Substitutions in an antibody Fv directed against acylphosphatase

The binder covered a patch of β-sheet on a eumetazoan acylphosphatase, together with a short turn between two strands and parts of the neighbouring loops. This surface mixed charged and polar groups with hydrophobic side chains.

Target sequence: MAAARRIGGGIAKELISVDFEVFGRVQGVFFRKYTKKKATELNLVGWVKNTDMNTVVGQVQGEKSNISTMKQWLKHTGSKRSHIDRCEFKNENKITSLTFASFDIVK

Starting Fv: VH: EVQLVESGGGLVQPGRSLRLSCAASGFTLSDYGMHWVRQVPGKGLEWVSGISEIFGTTGYVKSVKGRFTISRDNAKNSLYLQMNSLRAEDTALYYCVKSLEEVGGRPNFVSWGQGTLVTVSS VL: DIQMTQSPSTLSASVGDRVTITCRASQSVGDSLAWYQQKPGKAPKFLIYKASNLARGTPSRFSGSGDGTEFSLTISSLQPDDFATYYCLEKKYVPKTFGQGTKVEIK

This is the structural model for those sequences.
């Protein structure tokens, strides 16, 4: 029951926010679409977009273990047609609440 | 309204430096990719440099790499181009350009300033 | 390095004419191509993105086509306001590359 999960010792106490930038052949290969799909599957929220410098950037927030899974996906997997040279993470912090309602592609 | 106002152009001798500025209003500069595009009077357009939104990843055309530096100051909502070791072929009108991501696609150069003229001559 | 070649360099035409400008890339840029219009003494104006999509405010007489290495801009019935120089821009790579321009003049 959703209400029981919010008590003081409830789940999701370890919420993480982290920014990312992915370098490589990552634009025009459905990378943002698959990032949204993967983040949604992991119950993560945030945003992703293409940059003018041919990178993909964004922010992802959610439960610590799911963030760890997402970071591995961003570093090593990506979309089928992509080739990831590297991924940089910054501003990784514990947070007390999510600041987005869903994970969205920023226009 | 979106406005981009360039300044800092002028007449300089080869080998000297200039710093171009672009004051932005109507939007938060760090939320968008920003670029410098130049045009020799009566000639075509050339992309010179860009800085990505948020993380500030930079890129340069080969002819200016190592000599020019693009930067921004988020507190002043301003974009800069530091131009060192200027050459005659750098003579051009320099535009400040804001990009906007197309729906589901790649960024486009949608807002342009009026340009600031740089003349490099003995 | 990518080269973008426009043809013709200059095009003489009359009001009402159908005009077509071409842009060729030295390697595939997918659909990451935009068109710009520039009148003397003015900054360029954004016309078309993603090869074929009209930017907001672009008259419906303009159309774009192409994918990969060959692209065209067509004006179905040339108007007095359309006498200008047109540039293509590839956005797939860094550095970004403009074509050399096509000047459309009164015949």
């Amino acid at each position: 029951m959703a209400a029981a999960r919010r008590i003081g010792g409830g789940i999701a106490k370890e919420l993480i926010s982290v920014d990312f930038e992915v370098f490589g052949r990552v634009q025009g290969v459905f990378f943002r679409k698959y990032t949204k799909k993967k983040a949604t599957e992991l119950n993560l929220v945030g945003w992703v977009k293409n940059t003018d410098m041919n990178t993909v950037v964004g922010q992802v927030q959610g439960e610590k273990s799911n963030i760890s899974t997402m970071k591995q996906w961003l570093k090593h997997t990506g979309s089928k047609r992509s080739h990831i040279d590297r991924c940089e993470f910054k501003n990784e912090n514990k947070i007390t609440s999510l600041t987005f309602a869903s994970f969205d592609i920023v226009k | 309204e979106v406005q981009l106002v360039e300044s800092g152009g002028g007449l300089v001798q080869p080998g000297r430096s200039l710093r171009l500025s672009c004051a932005a209003s109507g939007f938060t500069l760090s939320d968008y990719g920003m670029h410098w595009v130049r045009q020799v009077p009566g000639k075509g357009l050339e992309w010179v440099s860009g800085i990505s939104e948020i993380f500030g990843t930079t890129g340069y055309v080969k002819s200016v790499k190592g000599r020019f530096t693009i930067s921004r100051d988020n507190a002043k909502n301003s974009l800069y181009l530091q131009m060192n070791s200027l050459r005659a072929e750098d003579t051009a009108l320099y535009y400040c350009v804001k990009s906007l991501e197309e729906v589901g696609g790649r960024p486009n150069f949608v807002s342009w300033g009026q340009g600031t003229l740089v003349t490099v001559s003995s | 390095d990518i080269q973008m070649t426009q043809s013709p360099s200059t095009l003489s035409a009359s009001v009402g004419d159908r005009v077509t400008i071409t842009c060729r890339a030295s390697q595939s840029v997918g659909d990451s191509l935009a068109w710009y219009q520039q009148k003397p003494g003015k900054a360029p104006k954004f016309l078309i993105y993603k090869a074929s999509n009209l930017a907001r405010g672009t008259p419906s007489r303009f159309s774009g086509s192409g994918d990969g290495t060959e692209f065209s801009l067509t004006i179905s019935s040339l108007q007095p306001d359309d006498f200008a120089t047109y540039y293509c821009l590839e956005k797939k790579y860094v550095p970004k590359t403009f074509g050399q321009g096509t000047k459309v003049e009164i015949k």

Residues are numbered sequentially along each chain, not by an antibody scheme. All structures were computed, and every outcome reflects a score of the predicted interface rather than a measurement.

At the start, the target's turn of Asp52, Met53 and Asn54 was held by light CDR-L3 and all three heavy CDRs. Heavy CDR-H2 also lay across the strands, reaching target Asp19, Glu21, Trp47, Lys49 and Val57. Each trial modified the incumbent, the best design up to that point, and was compared with it.

1. Light G30R+K92E was predicted to improve binding greatly and became the incumbent. Light Gly30 had made no lasting contact, whereas Arg30 hydrogen-bonded to the backbone of target Gln27 and Gly28 and lay against target Arg25 despite their like charges. Light Glu92 kept the backbone hydrogen bond to target Asn54. New hydrogen bonds also joined heavy Glu53 to target Asp52 and light Lys91 to target Asn54. The added reach of CDR-L1 is a plausible cause, although neither substitution was tested alone.

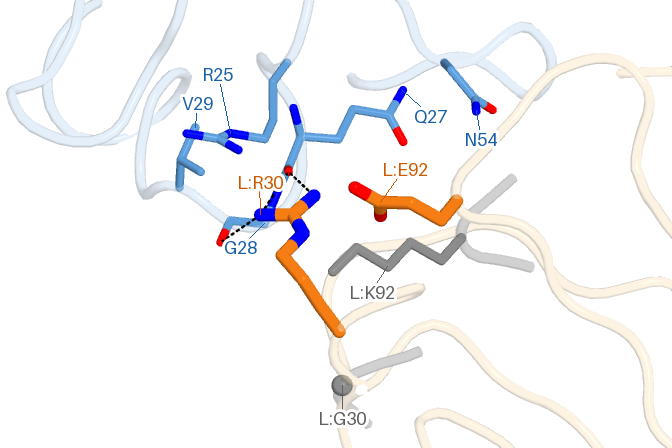
Light G30R+K92E with target Arg25, Gln27, Gly28 and Asn54, showing old side chains in gray, new ones in orange and target residues in blue. Each close-up shows one of several predicted models, with close polar atoms joined by dashes; the discussion ignores those that don't recur across predictions.

2. Heavy V103D left the prediction essentially unchanged and was not kept. The valine in CDR-H3 had no stable partner, and the aspartate only grazed target Lys107, apparently too loosely for the opposite charges to matter.

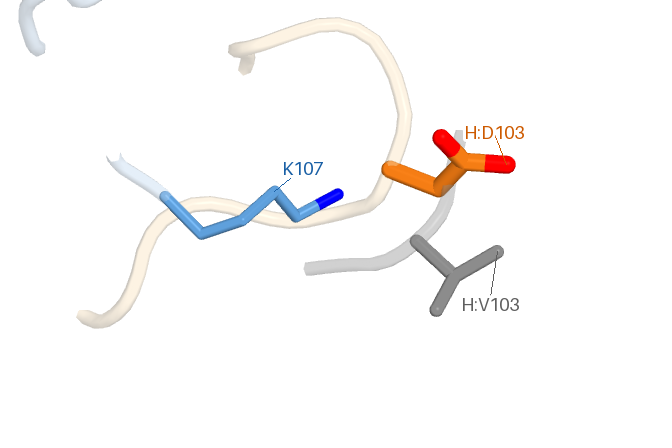
Heavy V103D with target Lys107.

3. Heavy D31Q came out about level with the incumbent, which stayed. The CDR-H1 aspartate had only brushed target Lys49, and the glutamine made no consistent contact, suggesting that this peripheral charge contributed little.

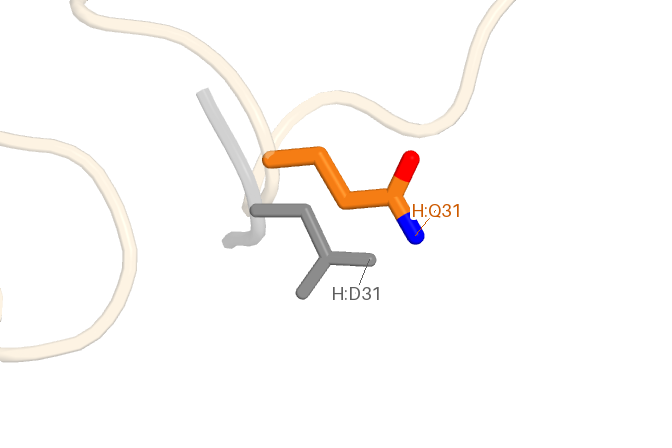
Heavy D31Q, with no target residue close enough to be drawn.

4. Heavy F55V was expected to be a much weaker binder and was rejected. Heavy Phe55 in CDR-H2 had spread over target Asp19, Glu21 and Val57, of which valine reached only Val57. Heavy Arg106 also lost its packing against target Gln27. The sheet probably favored a broad ring that could span neighbouring strands over a small hydrophobic group.

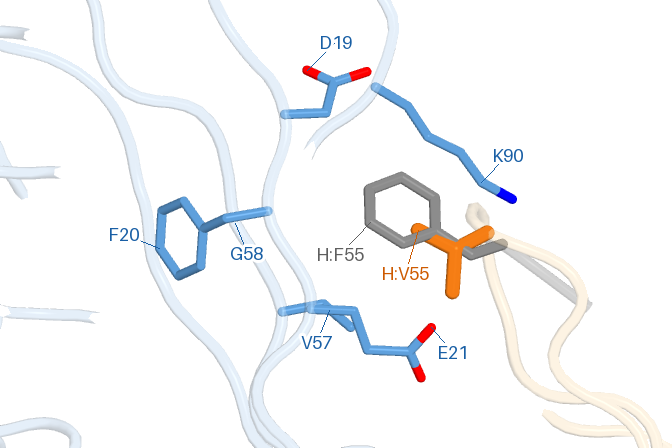
Heavy F55V with target Asp19, Glu21 and Val57.

5. Light Y93F made no appreciable difference to the score and was not adopted. Both rings sat in CDR-L3 at the edge of contact with target Asn54, so the hydroxyl appeared dispensable.

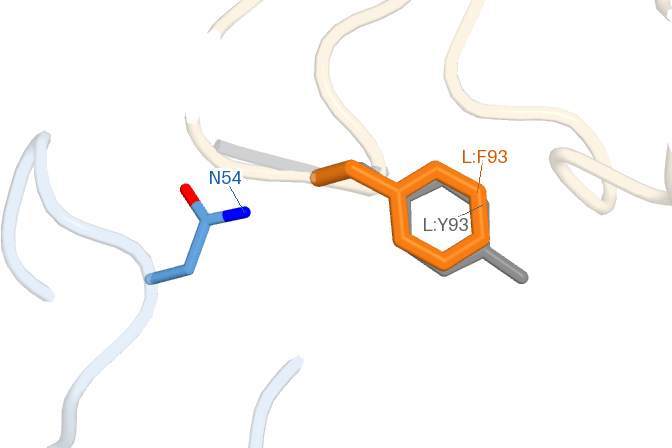
Light Y93F with target Asn54.

6. Heavy I54V roughly tied with the incumbent in the prediction and did not replace it. Isoleucine in CDR-H2 had rested on target Trp47 and Lys49, and the shorter valine retained only the tryptophan. The extra reach to the lysine seemed to be worth little.

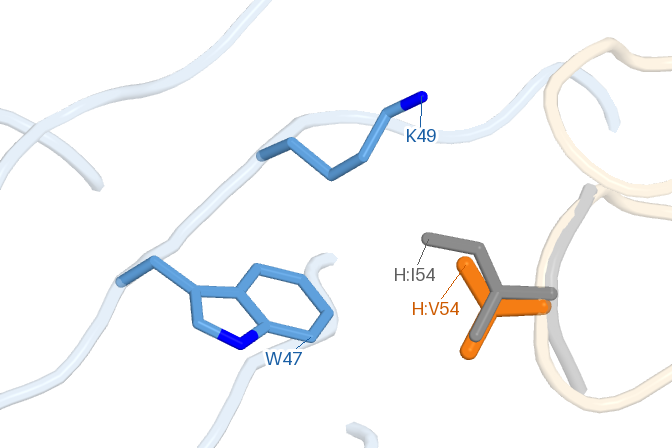
Heavy I54V with target Trp47 and Lys49.

7. Heavy D31S+S52T was inferior by the score and was dropped. Heavy position 31 stayed marginal, and Thr52 met target Thr51 and Met53 as serine had. Nearby, however, heavy Glu53 lost its contacts with target Thr51 and Asp52, and heavy framework Trp47 left target Met53, while heavy Phe55, Thr57 and Pro107 gained packing. The added methyl group may have disturbed the fit around the turn, though its effect was not isolated.

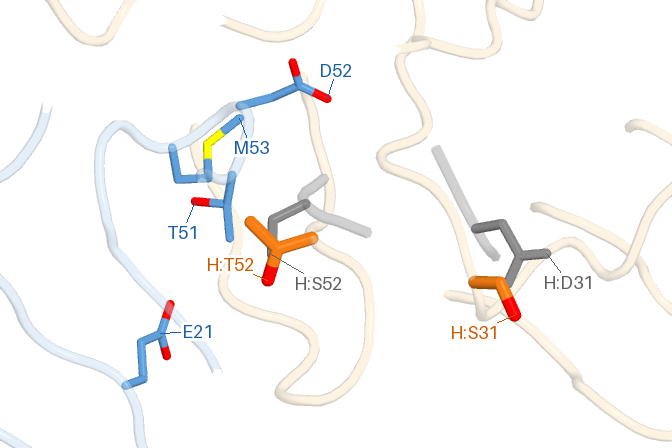
Heavy D31S+S52T with target Glu21, Thr51, Asp52 and Met53.

8. Heavy E101R + light R30G came out far behind in the prediction and was discarded. Heavy Glu101 in CDR-H3 had lain against target Lys107. Arg101 instead formed a salt bridge with target Asp52 and hydrogen bonds to the backbone of Asn50 and Thr51, but approached the positive target Lys49. The light-chain reversion gave up target Arg25, Gln27 and Gly28. That loss, charge repulsion or both probably outweighed the new bonds.

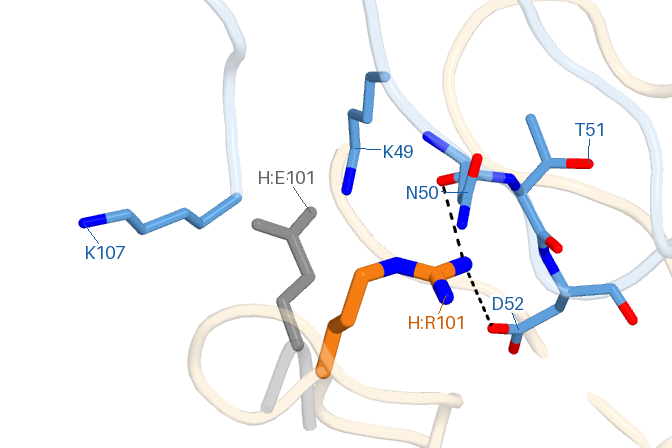
Heavy E101R with target Lys49, Asn50, Thr51, Asp52 and Lys107.

9. Heavy F55Q + light R30D was predicted to impair binding severely, and the incumbent stood. The complex could not be modelled reliably, so the new contacts were unknown. The pair removed both the ring covering the target's sheet and the arginine bonded to its Gln27–Gly28 loop, which may have cost two anchors at once.

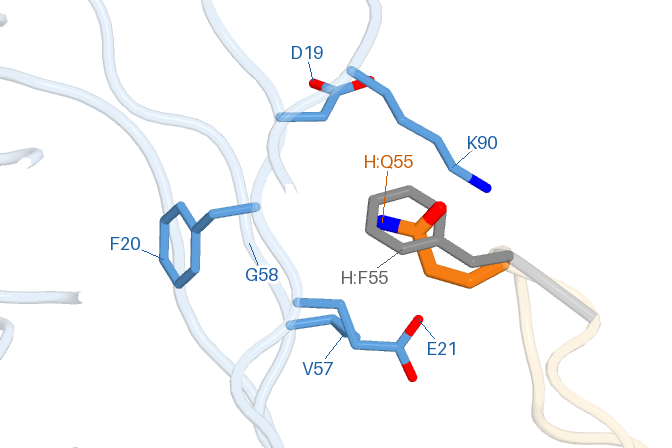
Heavy F55Q with target Asp19, Glu21 and Val57.

10. Heavy I54F+G59D fell behind in the prediction and was not retained. Heavy Phe54 kept contact with target Lys49 but lost target Trp47, which both isoleucine and valine had reached. Heavy Asp59, like the glycine, merely skirted target Met53. An ill-fitting ring or a charge beside the methionine could have been responsible.

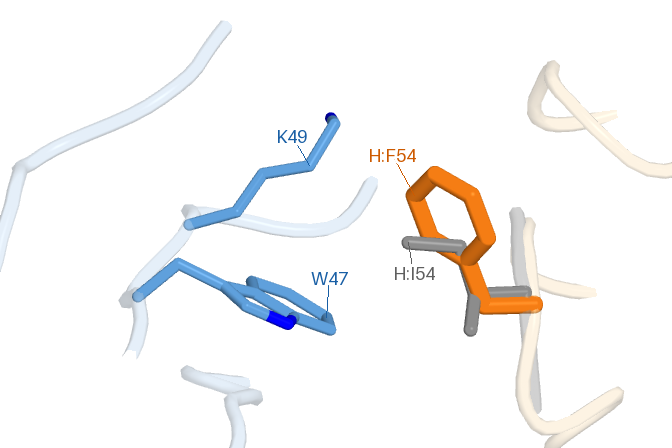
Heavy I54F with target Trp47 and Lys49.

11. Heavy E53Y + light V94I was expected to be a weaker binder and was set aside. Heavy Tyr53 still leaned on target Lys49, but lacked the glutamate's salt bridge to it, its packing on target Thr51 and its hydrogen bond to the target Asp52 backbone. Light Ile94 preserved the valine's contacts with target Met53 and Asn54. The lost polar bonds offered the likelier explanation, without clearing the isoleucine.

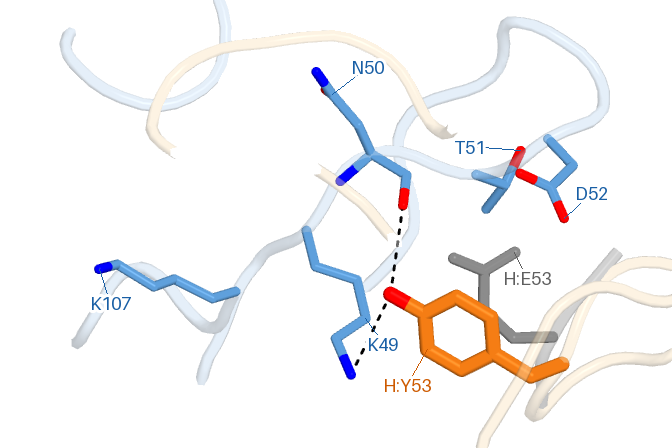
Heavy E53Y with target Lys49, Thr51 and Asp52.

12. Heavy T58Y + light V94Y was markedly inferior by the score and was rejected. Heavy position 58 stayed on the fringe of target Met53. Light Tyr94 kept the valine's contact with that methionine but lost target Asn54. An aromatic ring may have been too bulky beside the turn, although this modest change in contacts did not fully explain so large a decline.

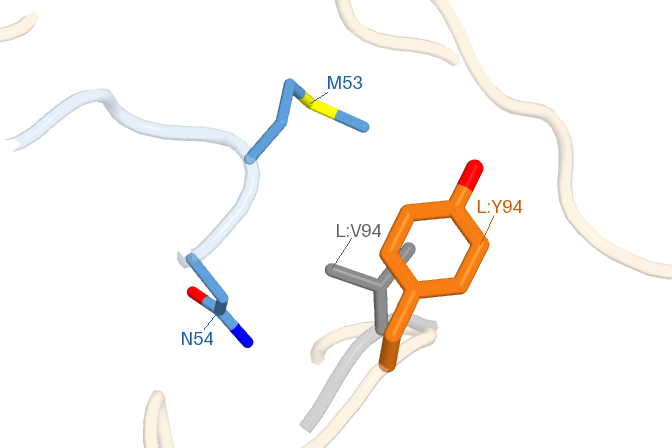
Light V94Y with target Met53 and Asn54.

13. Light K96R came out ahead in the prediction and became the incumbent. The CDR-L3 arginine kept the lysine's hydrogen bonds to target Asn54 and the Asp52 backbone, and added a salt bridge to that aspartate. Its broad guanidinium group presumably engaged more of the turn at once, outweighing the packing lost by heavy His35, Ser52 and Arg106.

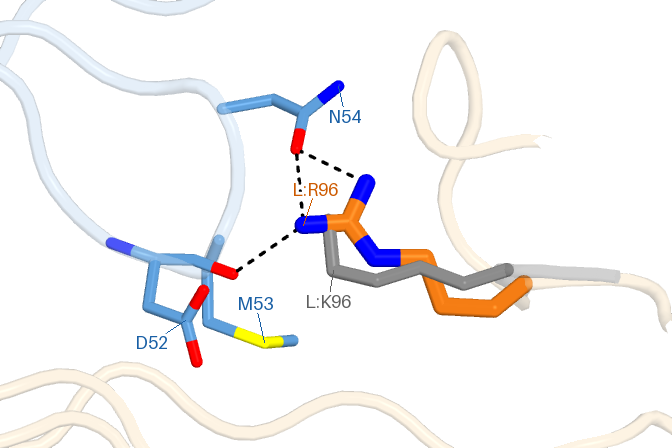
Light K96R with target Asp52, Met53 and Asn54.

14. Heavy T57L + light E92K was predicted to impair binding sharply and was not kept. Heavy Thr57 in CDR-H2 had hydrogen-bonded to target Glu21 and fitted against it and Phe23, whereas leucine, with no hydroxyl, made only glancing contacts. Light Lys92 retained the backbone bond to target Asn54, but light Arg30 lost its bond to target Gln27. Both the missing hydroxyl and the restored positive charge may have contributed.

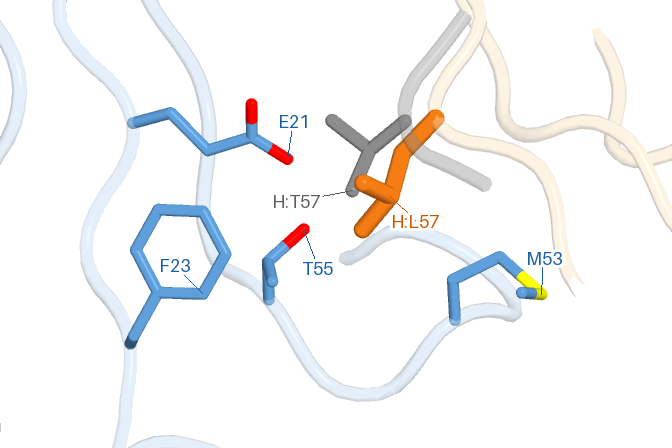
Heavy T57L with target Glu21, Phe23, Met53 and Thr55.

15. Light V94I+R96N was inferior by the score, leaving the incumbent in place. Light Ile94 touched target Asn54 as well as Met53, but light Asn96 lost all of the arginine's bonds to target Asp52 and Asn54. A short, neutral amide probably could not replace a long cation reaching into the turn.

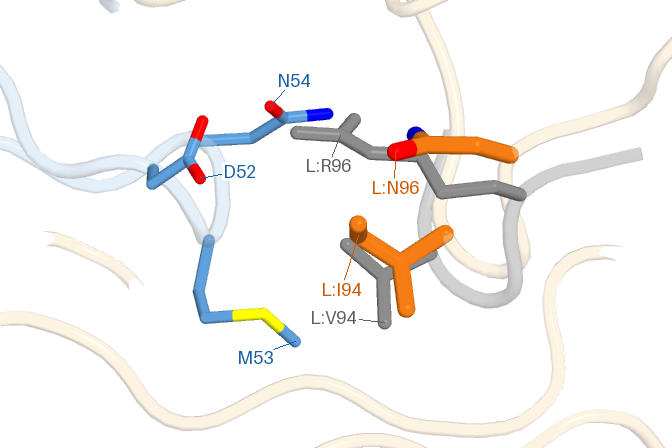
Light V94I+R96N with target Asp52, Met53 and Asn54.

16. With light K91L, the Fv was expected to be a weaker binder, and the lysine was retained. The hydrogen bond from this CDR-L3 position to target Asn54 involved the backbone and survived. Heavy Thr57 lost target Phe23, while heavy His35, Glu101 and Arg106 gained contacts. These shifts gave no clear explanation for the result.

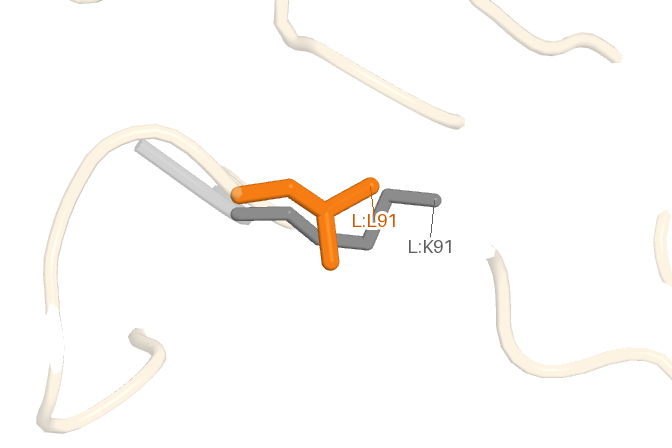
Light K91L, with no target residue near enough to be drawn.

17. Heavy S52Y+S99T finished far behind in the prediction and was discarded. Heavy Ser52 had sat against target Met53, and heavy Ser99 in CDR-H3 just within reach of target Asp52. No dependable binding arrangement emerged for the variant, so crowding of the turn by the larger side chains remained a conjecture.

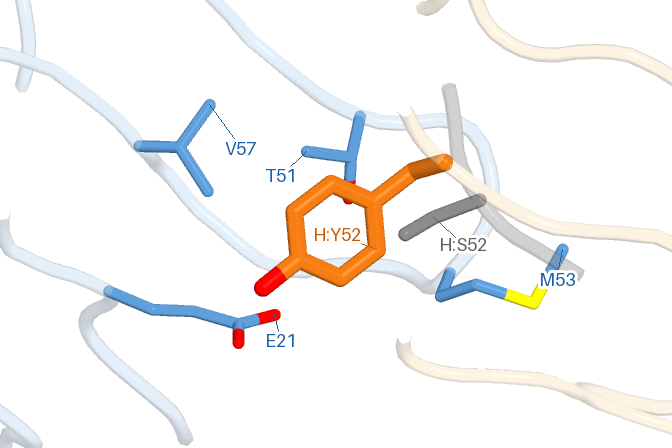
Heavy S52Y with target Glu21, Thr51, Met53 and Val57.

18. Heavy L100E+R106P was superior by the score and became the incumbent. Neither leucine nor glutamate at heavy position 100 held a contact with the target, and Pro106 gave up the arginine's hydrogen bond to the backbone of target Gln27. The contacts therefore did not explain the gain. A stiffer CDR-H3 or a more negative charge near a basic target might have helped.

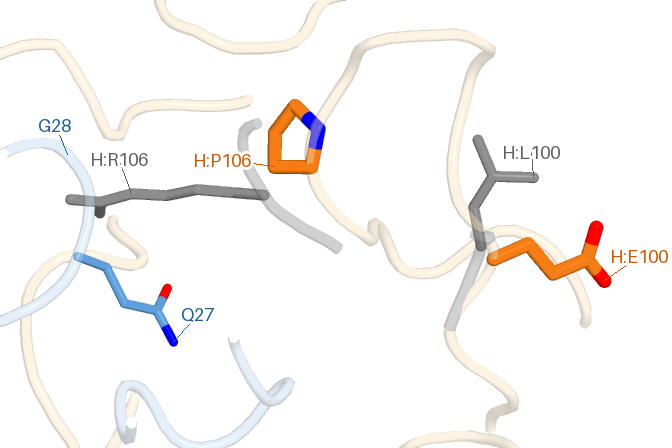
Heavy L100E+R106P with target Gln27 and Gly28.

The best design overall carried light G30R+K92E+K96R and heavy L100E+R106P. It came out far ahead of the starting Fv in the prediction, and its interface was modelled with confidence.

Final Fv: VH: EVQLVESGGGLVQPGRSLRLSCAASGFTLSDYGMHWVRQVPGKGLEWVSGISEIFGTTGYVKSVKGRFTISRDNAKNSLYLQMNSLRAEDTALYYCVKSEEEVGGPPNFVSWGQGTLVTVSS VL: DIQMTQSPSTLSASVGDRVTITCRASQSVRDSLAWYQQKPGKAPKFLIYKASNLARGTPSRFSGSGDGTEFSLTISSLQPDDFATYYCLEKEYVPRTFGQGTKVEIK

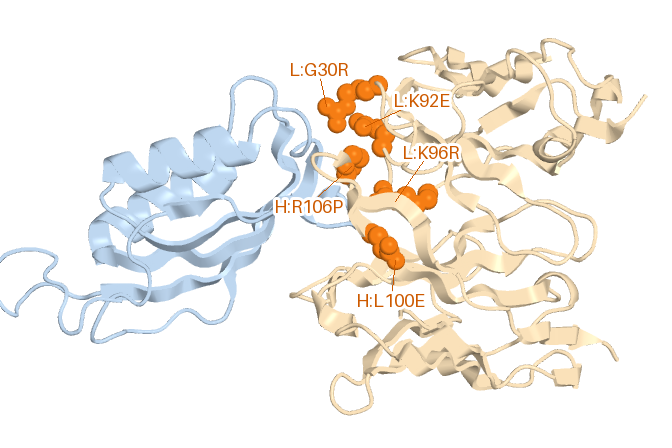
The whole final complex, with the target in pale blue, the binder in pale orange and side chains that differ from the start as orange spheres.

The predictions favored a binder that surrounded the target's Asp52–Asn54 turn with hydrogen bonds, from heavy His35, Glu53 and Ser99 and light positions 91, 92 and 96. Arginine was preferred to lysine at light 96, although its salt bridge did not persist in the final model, and lysine was preferred to leucine at light 91. Target Met53 was accommodated by heavy Trp47 and the compact heavy Ser52 and light Val94.

On the sheet, the favored heavy chain offered an acid at 53 for target Lys49, a branched aliphatic residue at 54 for target Trp47, an aromatic ring at 55 over target Asp19 and Val57, and a hydroxyl at 57 for target Glu21. Light Arg30, introduced with Glu92, extended the interface to the backbone of target Gln27. Heavy Glu100 and Pro106 were favored as a pair without holding the target directly.

The clearest change to avoid was shrinking heavy Phe55. Evidence from paired substitutions, which is less certain, also argued against larger residues at heavy 52 and light 94, and against removing the polar side chains at heavy 53 and 57 or light 30 and 96. The single substitutions at the periphery, at heavy 31 and 103 and light 93, offered no predicted benefit.